# Stepwise edits to a minibinder against GMP synthase subunit A

The starting design was a 65-residue, three-helix minibinder laid against GMP synthase [glutamine-hydrolyzing] subunit A from Methanothrix thermoacetophila. Nothing was assayed: all structures and effects on binding were predicted by a model.

Target: MKILVVNNYGQFNHLIYRSIKDRVEARMISNETPVEDIVADGLILGGGPSMDRSGRCSEYLRTLDIPVLGICLGLQIMAVTFGGKVEPGKVGGYASVEIEVLEEDGILRGVPHRFMAWASHADQVTICPPEFRVIARSSICDIEAICHESRPLYGVQWHPEVAHTEYGEEVFDNFLEICRR

Starting design: SNWLMDYATPDHARRLAALLAEFHRLNGKSLGIGDENLSDADRERLIDIQDRLNAIRYAIWQRRQ

Computed backbone of the complex, before any changes:
């Protein structure tokens, strides 16, 4: 099974690669990689400093039929691509935050109802895109995770790749299982 | 704004600045061409830098608590 990690210039993208490299064939790619060159069983959109530097990620989301996990900026790109909205948060997430799980299935299968996660973001999704549903929230961010109603598209605002996030390995294991189908 | 940094010591700030400078230098080797062209040593150093950044930020957060 082959998984590509899209580098959106964030400070944790190589930790995403590290999180999966021992279980699957994993490679990190540029966010300027032509969509026709993407041959993989799943795609992970990494974090980054700005939507303006998201490269071709919206094209990947619209064109590819493979499972996609968006992390931090990757969630935000997914939300905007499908008609949601991203805005600056009042406080921002820059440390440990308690996540409340609203749906304990798919990407969050086997994850407790509440857990601590590492956040590093100024912006947040404020409007869930059509045909998606909200599957997690926190006291600082009403939309911490989303999934598509029928396609294998998932996004999380926290960082499952960071050591201070509880159940980060479960999020990756669940995504890889989805990619095996 | 990143409110966490209000709780950083001068030593925390100095260590973060040094790690971020090295991060940007190494990550800059792959800008626009893809990380598949990074050496294994550079990739492992990037991973180590990112872990160390998180460890320092976690220590700063513990000071706030």

The binder's third helix ran across target Gln11 to Arg18 and on toward Trp118 and His164. Its second helix and the following loop met target Asn7, Tyr9, Gln11 and Arg27, while its N-terminal end rested on target Tyr94. Each step edited the best design so far and was compared with it.

## 1. Ser1Thr and Leu53Ile

Binder Ser1 grazed target Val91 and Tyr94, and binder Leu53 grazed target Gln11. The variant's predicted engagement with the target faded sharply. Both replacements kept those faint contacts, which left the loss unexplained.

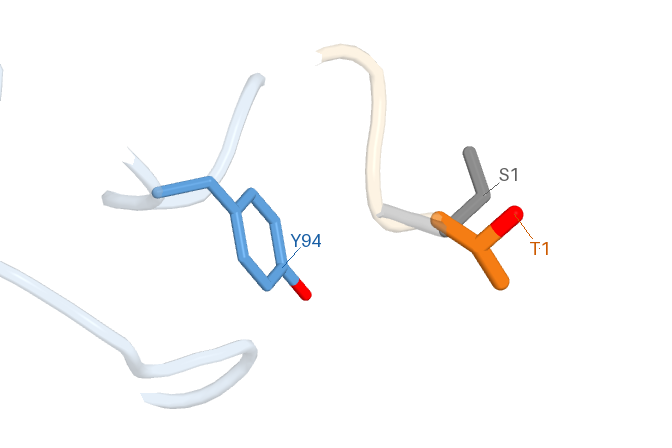
Ser1Thr beside target Tyr94, with the old side chain gray, the new one orange and target residues blue. The close-ups each come from a single predicted structure, whose polar contacts are dashed; the discussion ignores those that don't recur across predictions.

## 2. Arg43Ala and Leu53Trp

In the third helix, Arg43 lay against target Tyr17 and Leu53 brushed target Gln11. The edits pushed predicted binding far downward, leaving no reliable pose. Alanine may have given up useful packing, or tryptophan may have been too bulky.

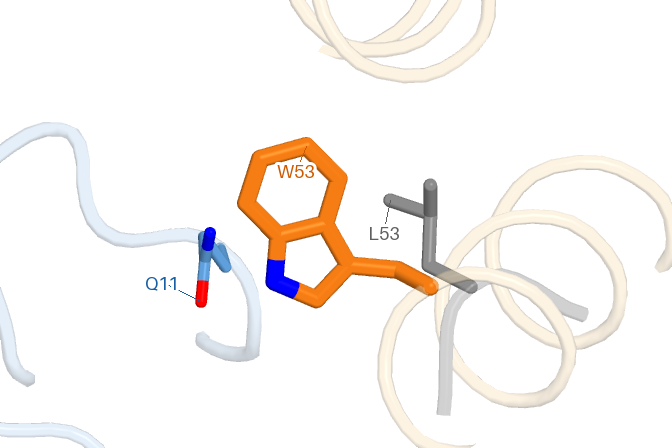
Leu53Trp near target Gln11.

## 3. Leu20Ile and Gly34Arg

Second-helix Leu20 packed against target Gln11, and loop Gly34 skimmed target Ile29 and Ser30. The pair was judged a large loss for predicted binding. The binder shifted, Ile20 only grazed target Gln11, and Arg34 sat near target Arg27, suggesting charge repulsion alongside poorer packing.

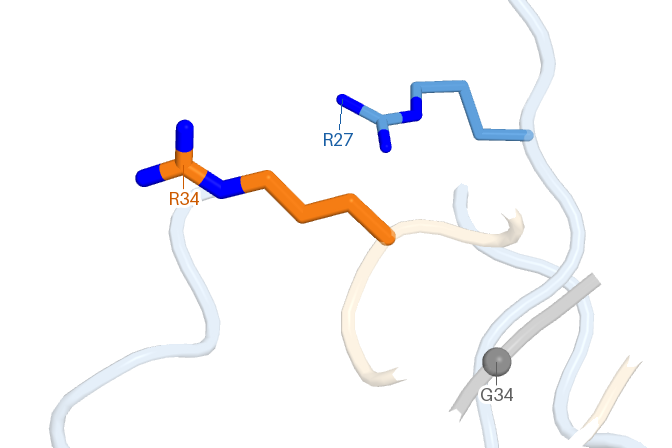
Gly34Arg near target Arg27.

## 4. Asp35Asn and Leu53Tyr

Loop Asp35 hydrogen-bonded to target His14 and touched Met28, while binder Leu53 lightly met target Gln11. Modelled engagement fell steeply, and no placement was trustworthy. Removing the acid may have mattered, although every replacement of Leu53, small or aromatic, accompanied a large loss.

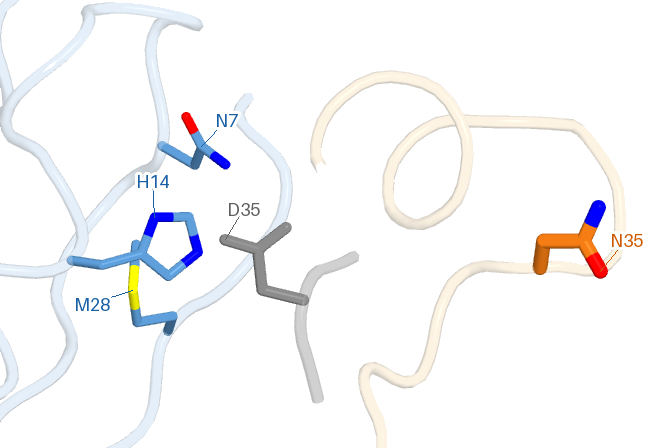
Asp35Asn with target Asn7, His14 and Met28.

## 5. Gly32Lys and Trp61Ile

Second-helix Gly32 skimmed target Tyr9 and Ser30, and third-helix Trp61 covered target Ala95 and Ser96. These edits drove computed binding strongly downward. Lys32 found no lasting partner, and Ile61 kept only target Ala95. The pose shifted, and binder Asn2 and Leu4 left target Tyr94, so the large indole may have helped seat this end.

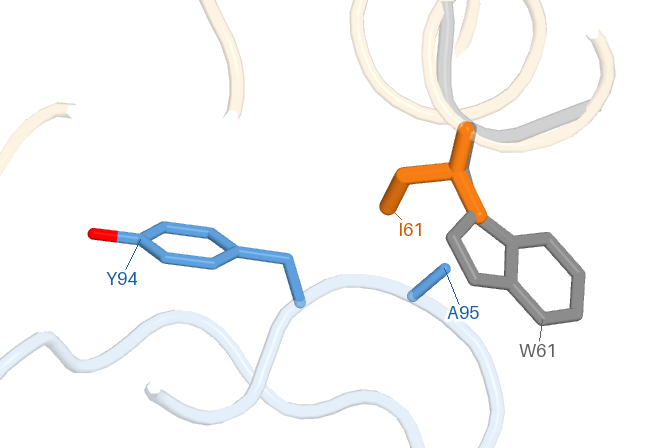
Trp61Ile with target Tyr94 and Ala95.

## 6. Trp3Val and Ile47Asp

First-helix Trp3 rested on target Val91, Tyr94 and Ala95, and third-helix Ile47 on target His14 and Arg18. The result was a heavy predicted loss for binding, with no dependable pose. Both edits removed nonpolar surface, which apparently outweighed any attraction between the new aspartate and target Arg18.

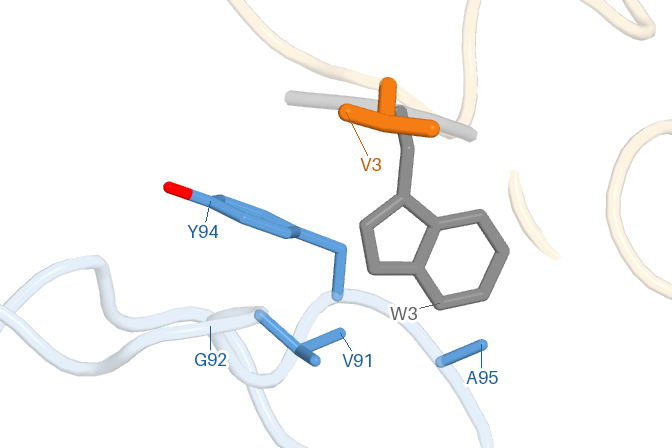
Trp3Val with target Val91, Gly92, Tyr94 and Ala95.

## 7. Asn2Val and Glu36Asp

Binder Asn2 lay on target Tyr94, and loop Glu36 formed a salt bridge with target Arg27. Expected engagement weakened greatly. Val2 made no stable contact, while Asp36 formed a backbone hydrogen bond with target Met28 and binder Asp35 took over the salt bridge. The shorter acid may have rearranged the loop. Elsewhere, binder Trp3 lost target Tyr94 and Ala95, and binder Asn27 lost its bond to target Asn7.

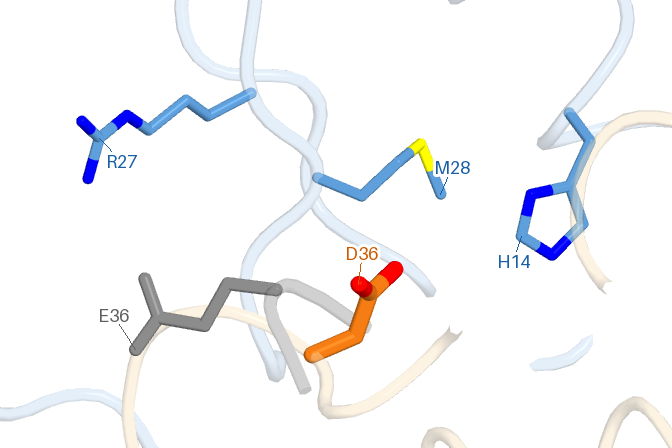
Glu36Asp with target His14, Arg27 and Met28.

## 8. Glu36Met and Gln50Gly

Binder Glu36 paired with target Arg27. Third-helix Gln50 nestled among target Gln11, Phe12, His14 and Leu15, hydrogen-bonding to the backbone of the last two. The edits moved predicted binding essentially nowhere and were not kept. The binder adopted a different pose, with Met36 grazing target Ala163 and Gly50 grazing target Tyr94, so the tie did not show that the old contacts were dispensable in the original arrangement.

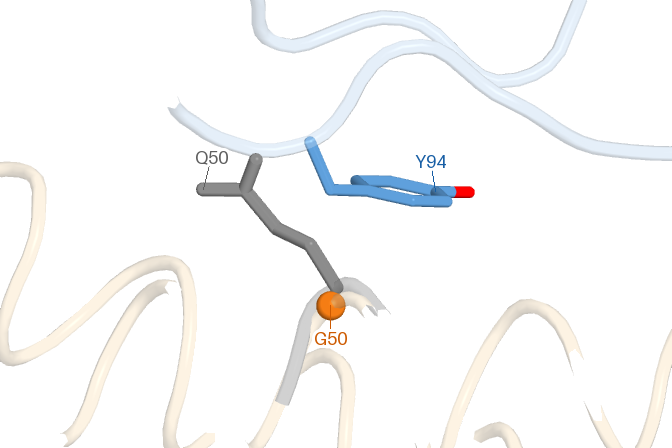
Gln50Gly with target Tyr94.

## 9. Ile47Val and Tyr58Met

In the third helix, Ile47 contacted target His14 and Arg18, and Tyr58 lay against target Trp118 and His164. The pair amounted to a large loss for modelled binding, and its placement was uncertain. A shorter side chain and a missing ring plausibly thinned the packing at both sites.

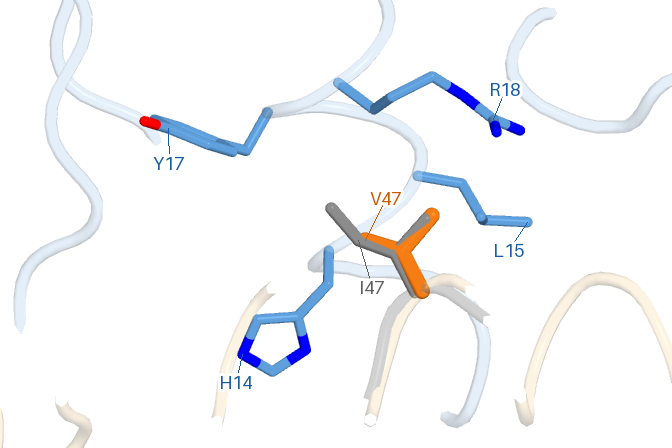
Ile47Val with target His14, Leu15, Tyr17 and Arg18.

## 10. Ser1Ala and Gly32Phe

Binder Ser1 lightly touched target Val91 and Tyr94, as binder Gly32 did target Tyr9 and Ser30. Predicted engagement dropped markedly, without a credible pose. Position 32 may have lacked room for a large side chain, consistent with the lysine variant, but the Ser1 edit could also have contributed.

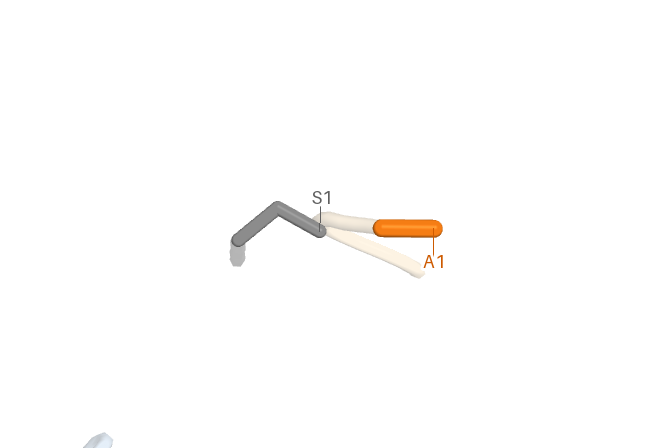
Close-up of binder edit Ser1Ala.

## 11. Ser1Val and Gly34Leu

Binder Ser1 sat at the fringe of target Val91 and Tyr94, and loop Gly34 just reached target Ile29 and Ser30. The edits sent expected binding far downward, and the pose was unresolved. As with arginine, leucine may have displaced a glycine needed for the turn, though neither was tried alone.

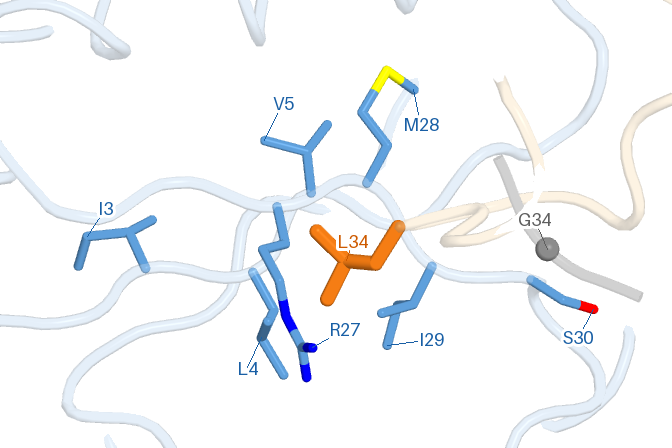
Gly34Leu with target Arg27, Met28, Ile29 and Ser30.

## 12. Phe23Thr and Gln50Trp

Second-helix Phe23 leaned on target Gln11, and binder Gln50 bonded to the target backbone at His14 and Leu15. This was a major predicted loss for binding, with no convincing placement. Tryptophan probably fitted that polar niche badly, while threonine offered less surface than phenylalanine.

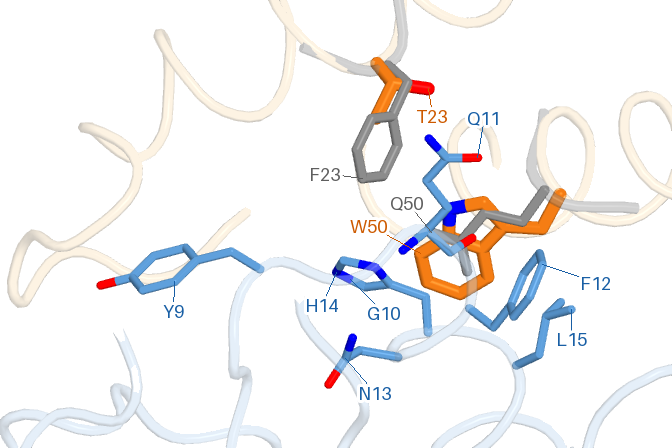
Gln50Trp and Phe23Thr with target residues Tyr9 to Leu15.

## 13. Glu36Asp and Arg57Asn

Binder Glu36 paired with target Arg27, while third-helix Arg57 hydrogen-bonded to target Gln11 and packed against Trp118. Computed engagement declined steeply, and no reliable pose emerged. Both replacements were shorter and may have fallen short of their partners.

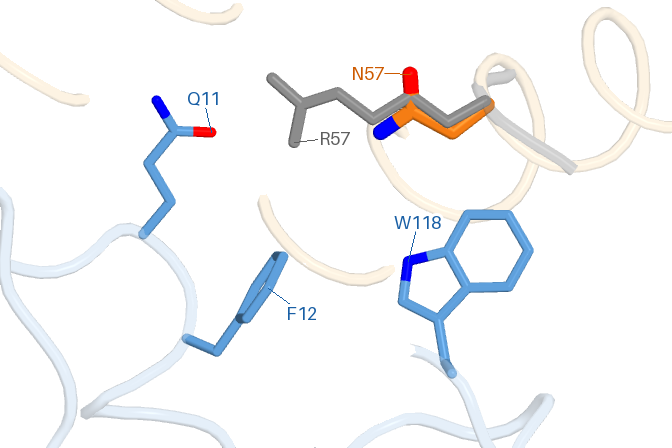
Arg57Asn with target Gln11, Phe12 and Trp118.

## 14. Ile56Thr and Arg57Tyr

Third-helix Ile56 had no persistent target contact, whereas its neighbor Arg57 reached target Gln11 and Trp118. The edits pushed predicted binding upward, and both were carried forward in the new best design so far. Tyr57 preserved a hydrogen bond to target Gln11 and packed against Gln11 and Phe12, while Thr56 stayed off the interface. Unlike asparagine, tyrosine combined reach, a broad ring and a polar tip, making it the likelier contributor, although it was not isolated.

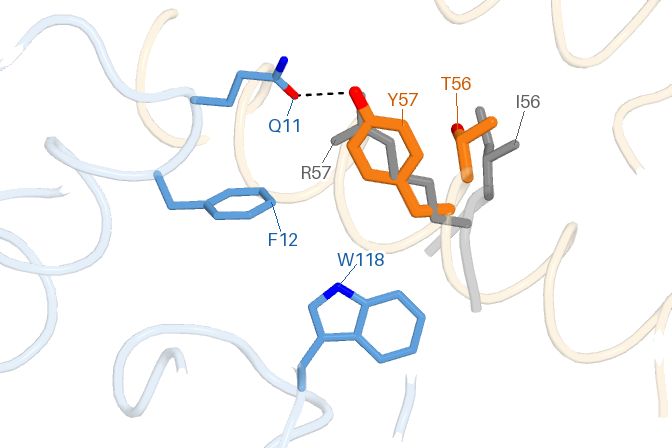
Arg57Tyr and Ile56Thr with target Gln11, Phe12 and Trp118.

## 15. Gly32Ala and Ile47Phe

Binder Gly32 grazed target Ser30, and binder Ile47 now touched target His14, Tyr17 and Arg18. The pair was a gain for predicted binding, and both edits joined the best design so far. Phe47 kept those contacts and extended to target Lys21, probably covering this helical face better than isoleucine, valine or aspartate could. Ala32 had no steady partner but may have stabilized its helix, and binder Leu31 gained packing against target Ser30. The credit could not be divided.

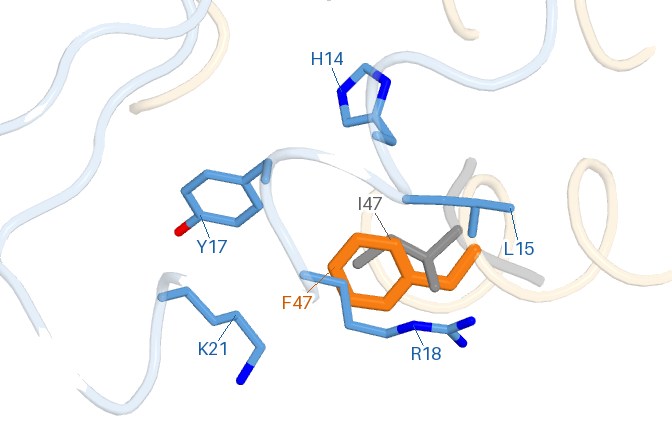
Ile47Phe with target His14, Leu15, Tyr17, Arg18 and Lys21.

## 16. Leu4Ile and Asn27Tyr

First-helix Leu4 lay against target Tyr94 and Trp118, and second-helix Asn27 hydrogen-bonded to target Asn7. Modelled engagement faded, and the edits were dropped. Tyr27 kept that bond and added contacts with target Tyr9 and His14, but Ile4 lost target Trp118. Binder Asn2, Leu20 and Phe23 also gave up packing, suggesting that losses across the interface outweighed the local gain.

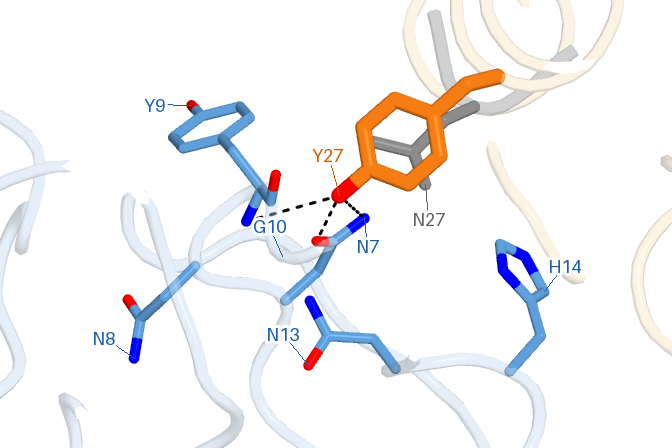
Asn27Tyr with target Asn7, Tyr9 and His14.

## 17. Gln50Glu and Asn54Ala

Binder Gln50 bonded to the backbone of target Asn13, His14 and Leu15. Third-helix Asn54 touched target Phe12 and Val162 and bonded to the His164 backbone. The edits left predicted binding about level and were not retained. Glu50 kept its packing and its backbone bonds except that to target Asn13. Ala54 lost target His164 but gained Trp118, which binder Tyr58 and Trp61 relinquished, so the changes may have offset each other.

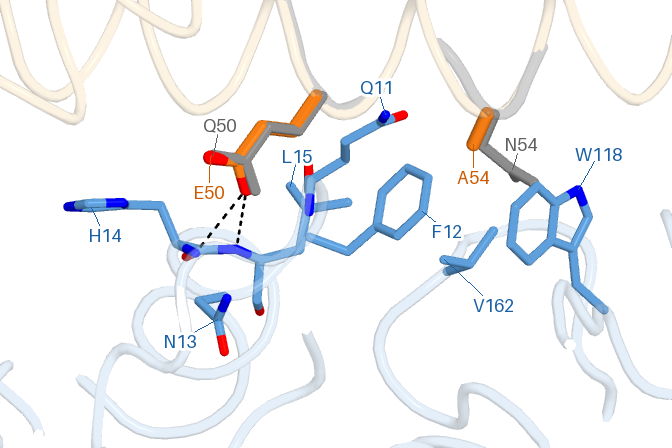
Gln50Glu and Asn54Ala with target residues Gln11 to Leu15, Trp118 and Val162.

## The final design and the target's preferences

The best design overall came from step 15 and carried Gly32Ala, Ile47Phe, Ile56Thr and Arg57Tyr. It was predicted to bind far better than the start, with a confidently modelled interface.

Final design: SNWLMDYATPDHARRLAALLAEFHRLNGKSLAIGDENLSDADRERLFDIQDRLNATYYAIWQRRQ

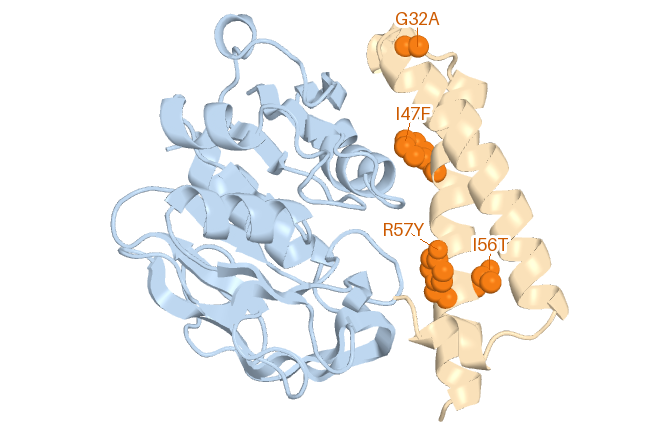
The final complex, with the target pale blue, the binder pale orange and side chains differing from the start as orange spheres.

Because edits came in pairs, preferences at single positions remained inferences. The predictions favored a third helix rich in aromatic side chains: Phe47 across target His14, Tyr17, Arg18 and Lys21, Tyr57 against target Gln11 and Phe12, and Tyr58 and Trp61 around target Trp118. In this pose, binder position 50 suited glutamine, or possibly glutamate, hydrogen-bonded to the backbone at the start of the target helix.

The favored design also kept binder Asp35 at target His14, Glu36 at target Arg27 and Asp51 at target Arg18, although the last was never varied. Binder Trp3 and Leu4 held the region around target Val91 and Tyr94, while binder Leu20 and Phe23 flanked target Gln11.

The predictions argued against shrinking binder residues 3, 23, 47, 57, 58 or 61, shortening Glu36 to aspartate, adding bulk at 32, 34 or 50, and placing positive charge near target Arg27. Replacing binder Ser1 or Leu53 also consistently accompanied large predicted losses, despite their faint contacts.